# Side-chain changes in a minibinder against a TPR domain protein

The target was the TPR_REGION domain-containing protein of Gongylonema pulchrum.

Target sequence: MKAEAVGLTVQCYHSLAACIVNGQNRTESDFLRAVDYCDKVLSYEPGNGKVLLLKVSALRKANRLENAVAFLRKYDDNSLKANLKAIGAPLVSCLEK

Starting minibinder: SSFSKSLKKLEKLIESATESLEKGTSAKDAAKKFEANVEFDKEDAEVAKAVLNAASDFVKKNN

Here is the predicted structure of the unmutated complex.
């Protein structure tokens, strides 16, 4: 895929996922759809910390907490850990158990 | 739900726009896919706007 097509894909799916995760009146299925969008972005930008955190938030809101924790344990990255603290203490608490 | 159908419409718009870029269409012209006359319910306008804004930002970056 051309760099411009990747750029448009990444920007659109990133914004769409964020809007789903941070919006109101979302279902479990909607949050799982947002996970798919995050994975699309991560396929092109595997180190995108903002999208990694969006995926974690989407999994948590889809009541997939075990999957969110398992996903985060795959990443031993100080930058990601710093961003997790910005998201909230409940996720950090789950990871520390 | 109508929200799930709206998401699928946006996926198709994104795919159509990215396919146009693959074929050599400019970023500005490819982003016009999001200006097409696609109807969304009021409750879904937020997500449609998010994609439109992302496409607009992409065009600005690639000027």
């Amino acid at each position: 895929m051309k760099a411009e097509a990747v750029g448009l894909t990444v920007q659109c799916y990133h914004s769409l996922a964020a809007c789903i995760v941070n919006g109101q009146n979302r279902t479990e299925s909607d949050f799982l759809r947002a996970v798919d969008y995050c994975d699309k972005v991560l396929s092109y930008e595997p180190g995108n910390g903002k999208v990694l955190l969006l995926k974690v938030s989407a999994l948590r809101k889809a009541n997939r907490l075990e999957n969110a924790v398992a996903f985060l344990r795959k990443y031993d990255d100080n930058s990601l850990k710093a961003n997790l603290k910005a998201i909230g203490a409940p996720l950090v608490s789950c990871l520390e158990k | 739900s109508s929200f799930s159908k709206s998401l699928k419409k946006l996926e198709k718009l994104i795919e159509s726009a990215t396919e146009s870029l693959e074929k050599g269409t400019s970023a500005k012209d490819a982003a016009k896919k999001f200006e097409a006359n696609v109807e969304f319910d009021k409750e879904d306008a937020e997500v449609a706007k998010a994609v439109l804004n992302a496409a607009s930002d992409f065009v600005k970056k690639n000027n």

No binding was measured; all structures and outcomes here are computed predictions.

## Contacts along binder helices 1 and 3

In the E11D + A54L + K61V variant, the predicted interaction with the target was greatly weakened relative to the starting design. Binder E11 had formed a salt bridge with target R33 and a hydrogen bond with target Y37. Binder A54 had rested against target Q11 and C12, while K61 only grazed that glutamine. The variant could not be placed reliably. A shorter acid might fall short of its partners, or leucine might crowd the site, but these effects were not separated.

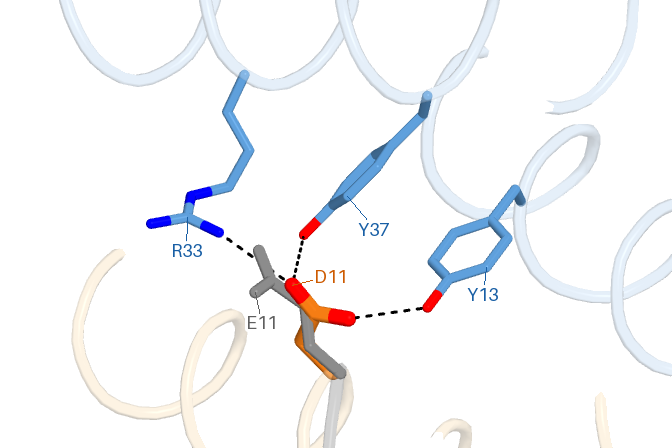
E11D beside target Y13, R33 and Y37, with the old side chain gray, the new one orange and target residues blue. Only one of the repeated predictions is pictured each time, with dashes for its possible hydrogen bonds; the discussion ignores those that don't recur across predictions.

For E46R + V47S + A54N, the prediction was much weaker binding than the current lead, still the starting design. On binder helix 3, E46 had paired with target R26, and V47 had packed against target L16 and C19. No dependable complex emerged. Plausibly, arginine faced a like charge, serine gave up nonpolar contact, or asparagine fitted poorly in alanine's space.

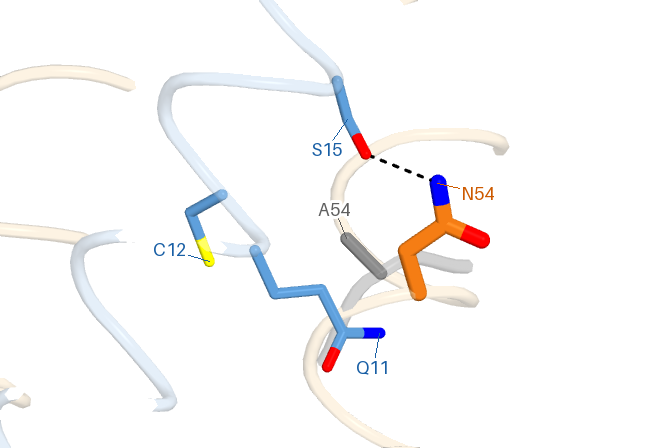
A54N with target Q11, C12 and S15.

Variant A17V + E22I + F34M was predicted to bind about as well as the current lead and was not kept. Binder V17 reached target L8 more fully, while M34, on helix 2, only brushed the target. Binder I22 retained contact with target M1 and A5 but lost the hydrogen bond to the target K2 backbone. Nearby, binder E15 and T18 gained hydrogen bonds as T18 and L21 lost some packing, so gains and losses may have cancelled.

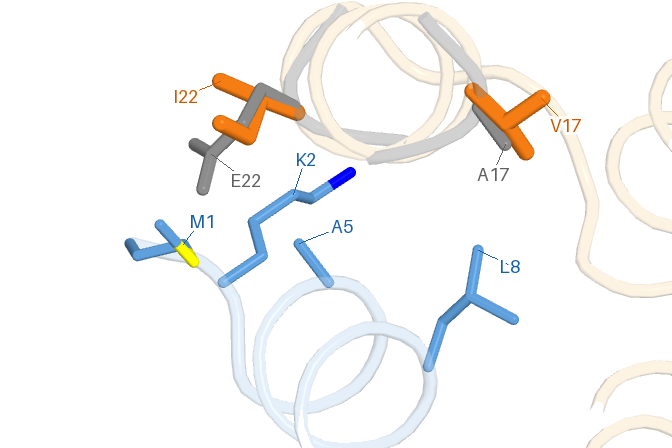
E22I and A17V with target M1, K2, A5 and L8.

## The surface around target I20 and R33

In the F3A + L7E + E15D variant, the modelled interaction was far weaker. Binder F3 had covered target I20, R26 and D30, and binder L7 had lain against target L16, I20 and R33. Binder E15 had scarcely reached target Y13. With no reliable pose, one can only infer that removing a ring and putting charge against nonpolar side chains spoiled this patch.

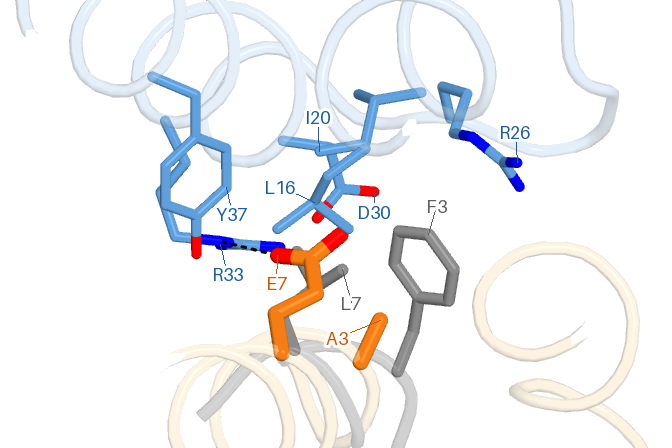
L7E and F3A with target L16, I20, R26, D30 and R33.

The prediction for F3N + L7E + I14M was also much weaker binding. Binder positions 3 and 7 both became polar, and flexible methionine replaced an isoleucine that had fitted against target C12 and Y13. Again, no trustworthy pose resulted. L7E was a shared suspect, but F3 had been replaced both times too.

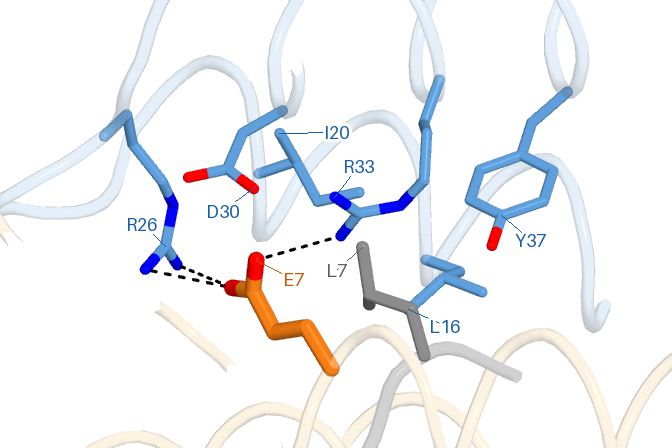
L7E with target L16, I20 and R33.

Variant K8R + E11Y + T18A behaved in the prediction as a severely compromised binder, without a well-defined placement. Arginine kept a positive charge at a binder position near target R33, while tyrosine removed the acid that had paired with R33. Alanine also shortened a side chain that had touched target A5, L8 and T9. Any of these could have contributed.

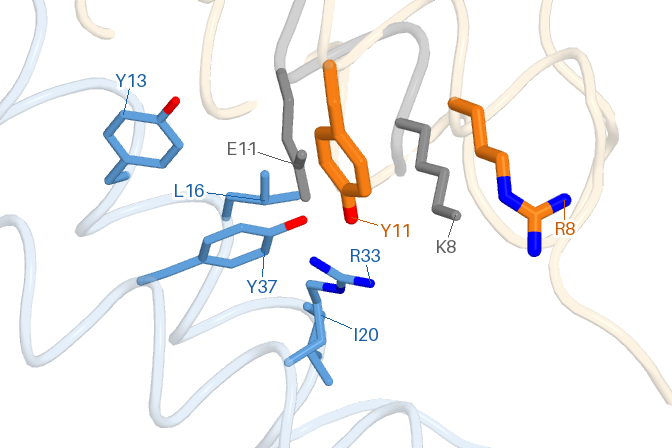
E11Y and K8R, laid onto the earlier design's pose, with target Y13, R33 and Y37.

In the K8G variant, the predicted interaction was strengthened, and this became the current lead. Binder K8 had held a positive charge close to target R33. Glycine hardly touched that arginine, which now formed hydrogen bonds with the backbone and side chain of binder S4. Relief of charge repulsion probably outweighed glycine's usual cost to a helix.

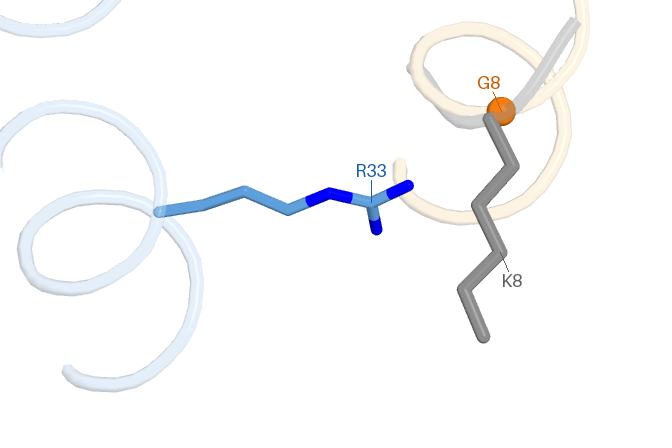
K8G beside target R33.

## The ends of binder helix 1

For E22Q, predicted binding was essentially unchanged, and the current lead stayed. Binder Q22 packed against target M1 and K2 instead of M1 and A5, and still hydrogen-bonded to K2. Binder T18 lost contact with target A5. The negative charge at position 22 appeared dispensable.

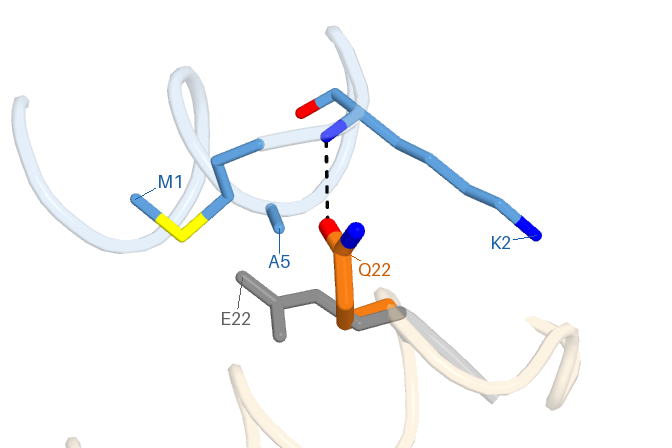
E22Q with target M1, K2 and A5.

Variant S4A was computed to be about equivalent to the current lead and was not retained. Alanine lost the side-chain hydrogen bond to target R33 but kept the one from the binder backbone, suggesting that the serine hydroxyl added little.

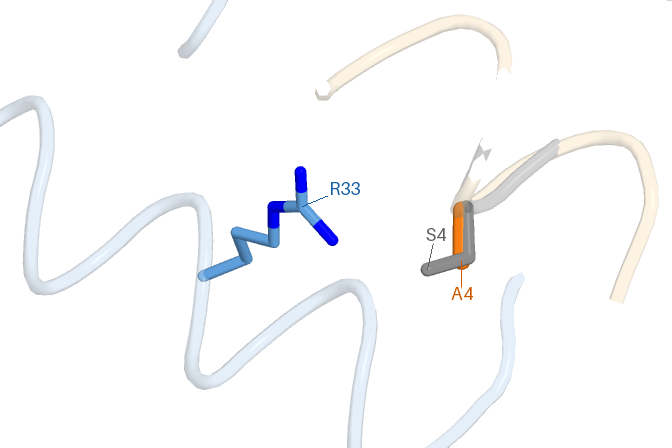
S4A beside target R33.

In the L21I variant, the predicted interaction was weakened. Binder I21 touched target E4, A5 and L8 just as leucine had, although binder A54 lost contact with target C12. These contacts did not fully explain the result. Isoleucine branches closer to the backbone and may have shifted how the helices sat.

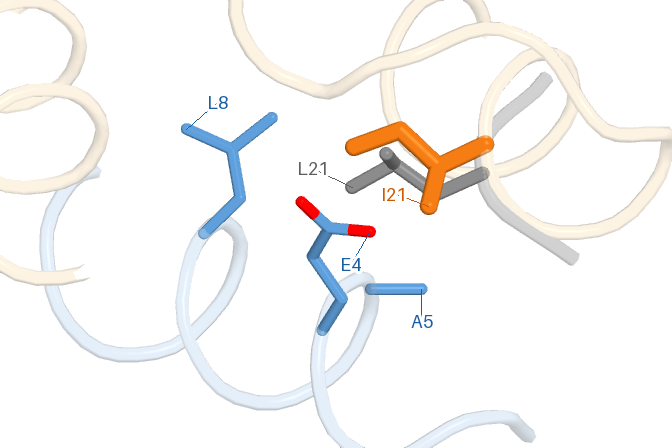
L21I with target E4, A5 and L8.

## Binder position 11 and the wider interface

For E11Q + L21F + F58Y, the prediction was far weaker binding than the current lead. Binder Q11 kept its hydrogen bond and packing with target Y37 but lost the salt bridge to target R33, which also lost its bond to the binder S4 side chain. Binder F21 no longer packed against target L8. Binder Y58 preserved the ring's contacts and added a hydrogen bond to the target E4 backbone. The lost charge pair and leucine packing seemed the likelier causes, though neither was isolated.

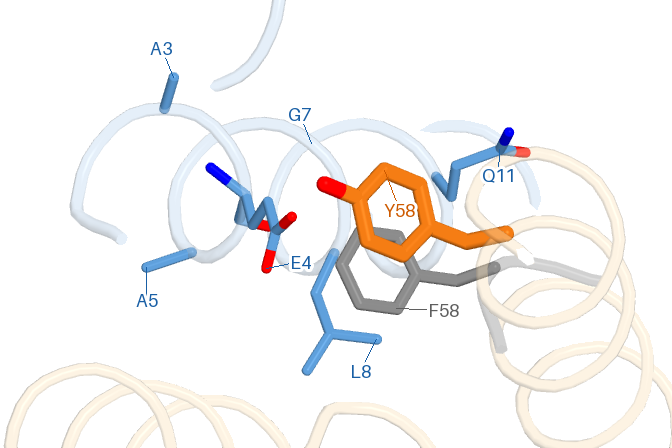
F58Y with target E4, G7, L8 and Q11.

Variant E11R + T18S + E22K was modelled as a much poorer binder, with no credible bound arrangement. Binder R11 would bring a like charge to target R33, and binder K22 would add positive charge near target K2. Serine also lacked threonine's methyl group at a position facing target A5, L8 and T9. Repulsion was a reasonable but unproven explanation.

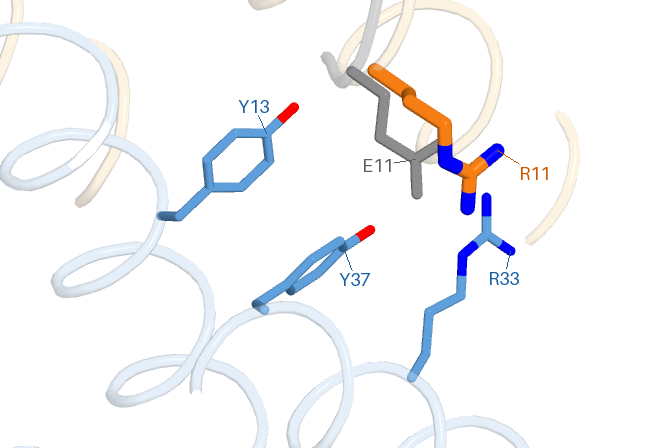
E11R, laid onto the earlier design's pose, with target Y13, R33 and Y37.

In the L7F + E11A + E46T variant, the predicted interaction was greatly weakened and the pose uncertain. The binder lost the acids that had paired with target R33 and R26, and phenylalanine may have crowded target L16 and I20. Every replacement of binder E11 had fared badly, though always alongside other changes.

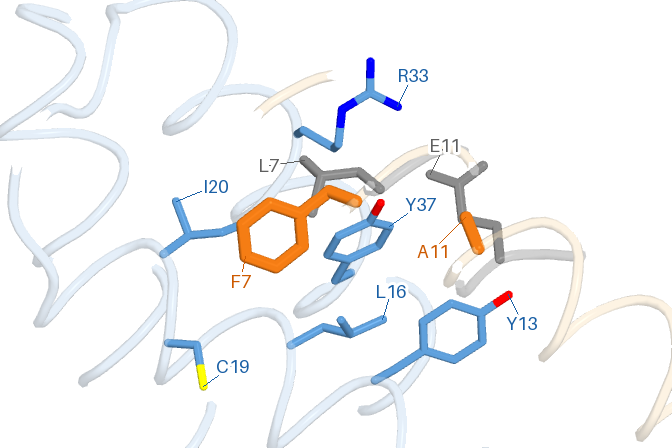
L7F and E11A with target L16, I20, R33 and Y37.

## The surface around target L8

For L10A + T18V + E22Q, predicted binding improved, and all three changes joined K8G in the current lead. Despite its smaller size, binder A10 packed against target L16, which leucine had only skimmed. Binder V18 kept contact with target L8 but not A5 or T9, while binder Q22 preserved glutamate's contacts.

Elsewhere, binder E15 and the A50 backbone gained hydrogen bonds to target Y13 and S15, respectively. Binder F3 reached target C19, while binder E46 and V47 lost packing. The helices may have settled differently. Since E22Q alone had been neutral, the other changes probably mattered more, but their shares were unresolved.

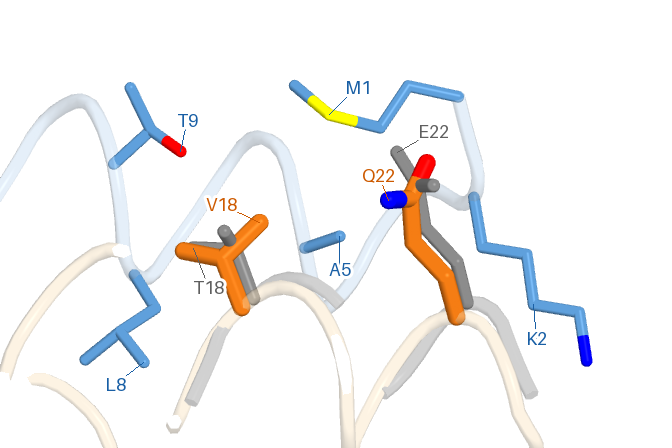
E22Q and T18V with target M1, K2, A5, L8 and T9.

Variant F58V behaved as a far weaker binder in the prediction. The binder's ring had spanned target E4, G7 and L8, whereas valine met target L8 and Q11. Hydrogen bonds from binder Q22 to target K2 and binder K61 to target Q11 vanished, as did binder A50's contact with target C19. Valine was probably too small to fill the space over the target's glycine.

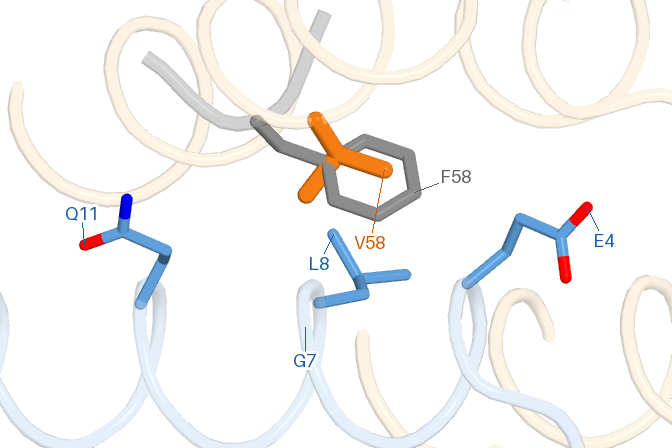
F58V with target E4, G7, L8 and Q11.

## Positions on binder helices 1 and 2

In the K5R + A31V + E35V variant, the predicted interaction was preserved, and the current lead stayed. None of these binder positions touched the target consistently before or after, which probably explained the lack of effect.

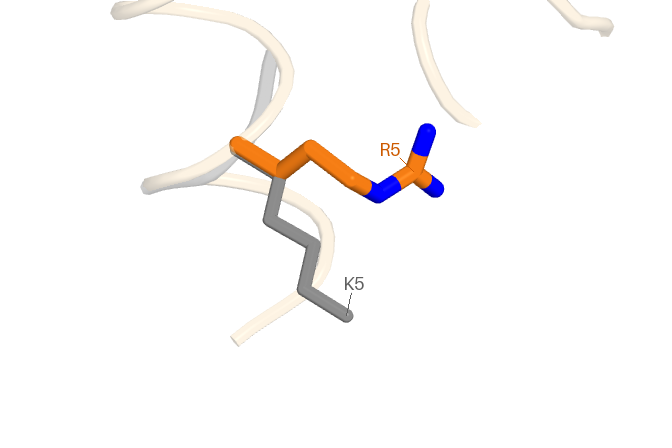
K5R, with no target residue near enough to be drawn.

## The whole interface

The best design carried K8G + L10A + T18V + E22Q. It was predicted to bind far better than the starting design, with a confidently modelled interface.

Final sequence: SSFSKSLGKAEKLIESAVESLQKGTSAKDAAKKFEANVEFDKEDAEVAKAVLNAASDFVKKNN

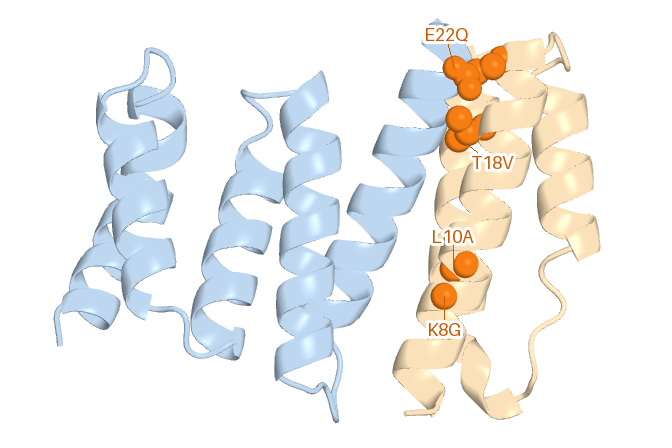
The final complex, with the target pale blue, the binder pale orange and side chains that differ from the start as orange spheres.

The predictions favored nonpolar packing along binder helices 1 and 3. On helix 1, F3 and L7 covered target I20, I14 met target C12 and Y13, and position 21 preferred leucine to isoleucine beside target L8. Binder A10 and V18 were favored as part of a combination. On helix 3, alanines 50 and 54 lay close to the target, and position 58 favored a large aromatic ring over target G7. Acids at binder positions 11 and 46 appeared to suit target R33 and R26, although that evidence, like that for F3 and L7, came from combined changes. Binder positions 4 and 22 were more tolerant.

The predictions argued against lysine at binder position 8, near target R33, and against shrinking F58. Less directly, they disfavored polar residues at binder positions 3 and 7, bulk at 54, and loss of the acids facing the target's arginines.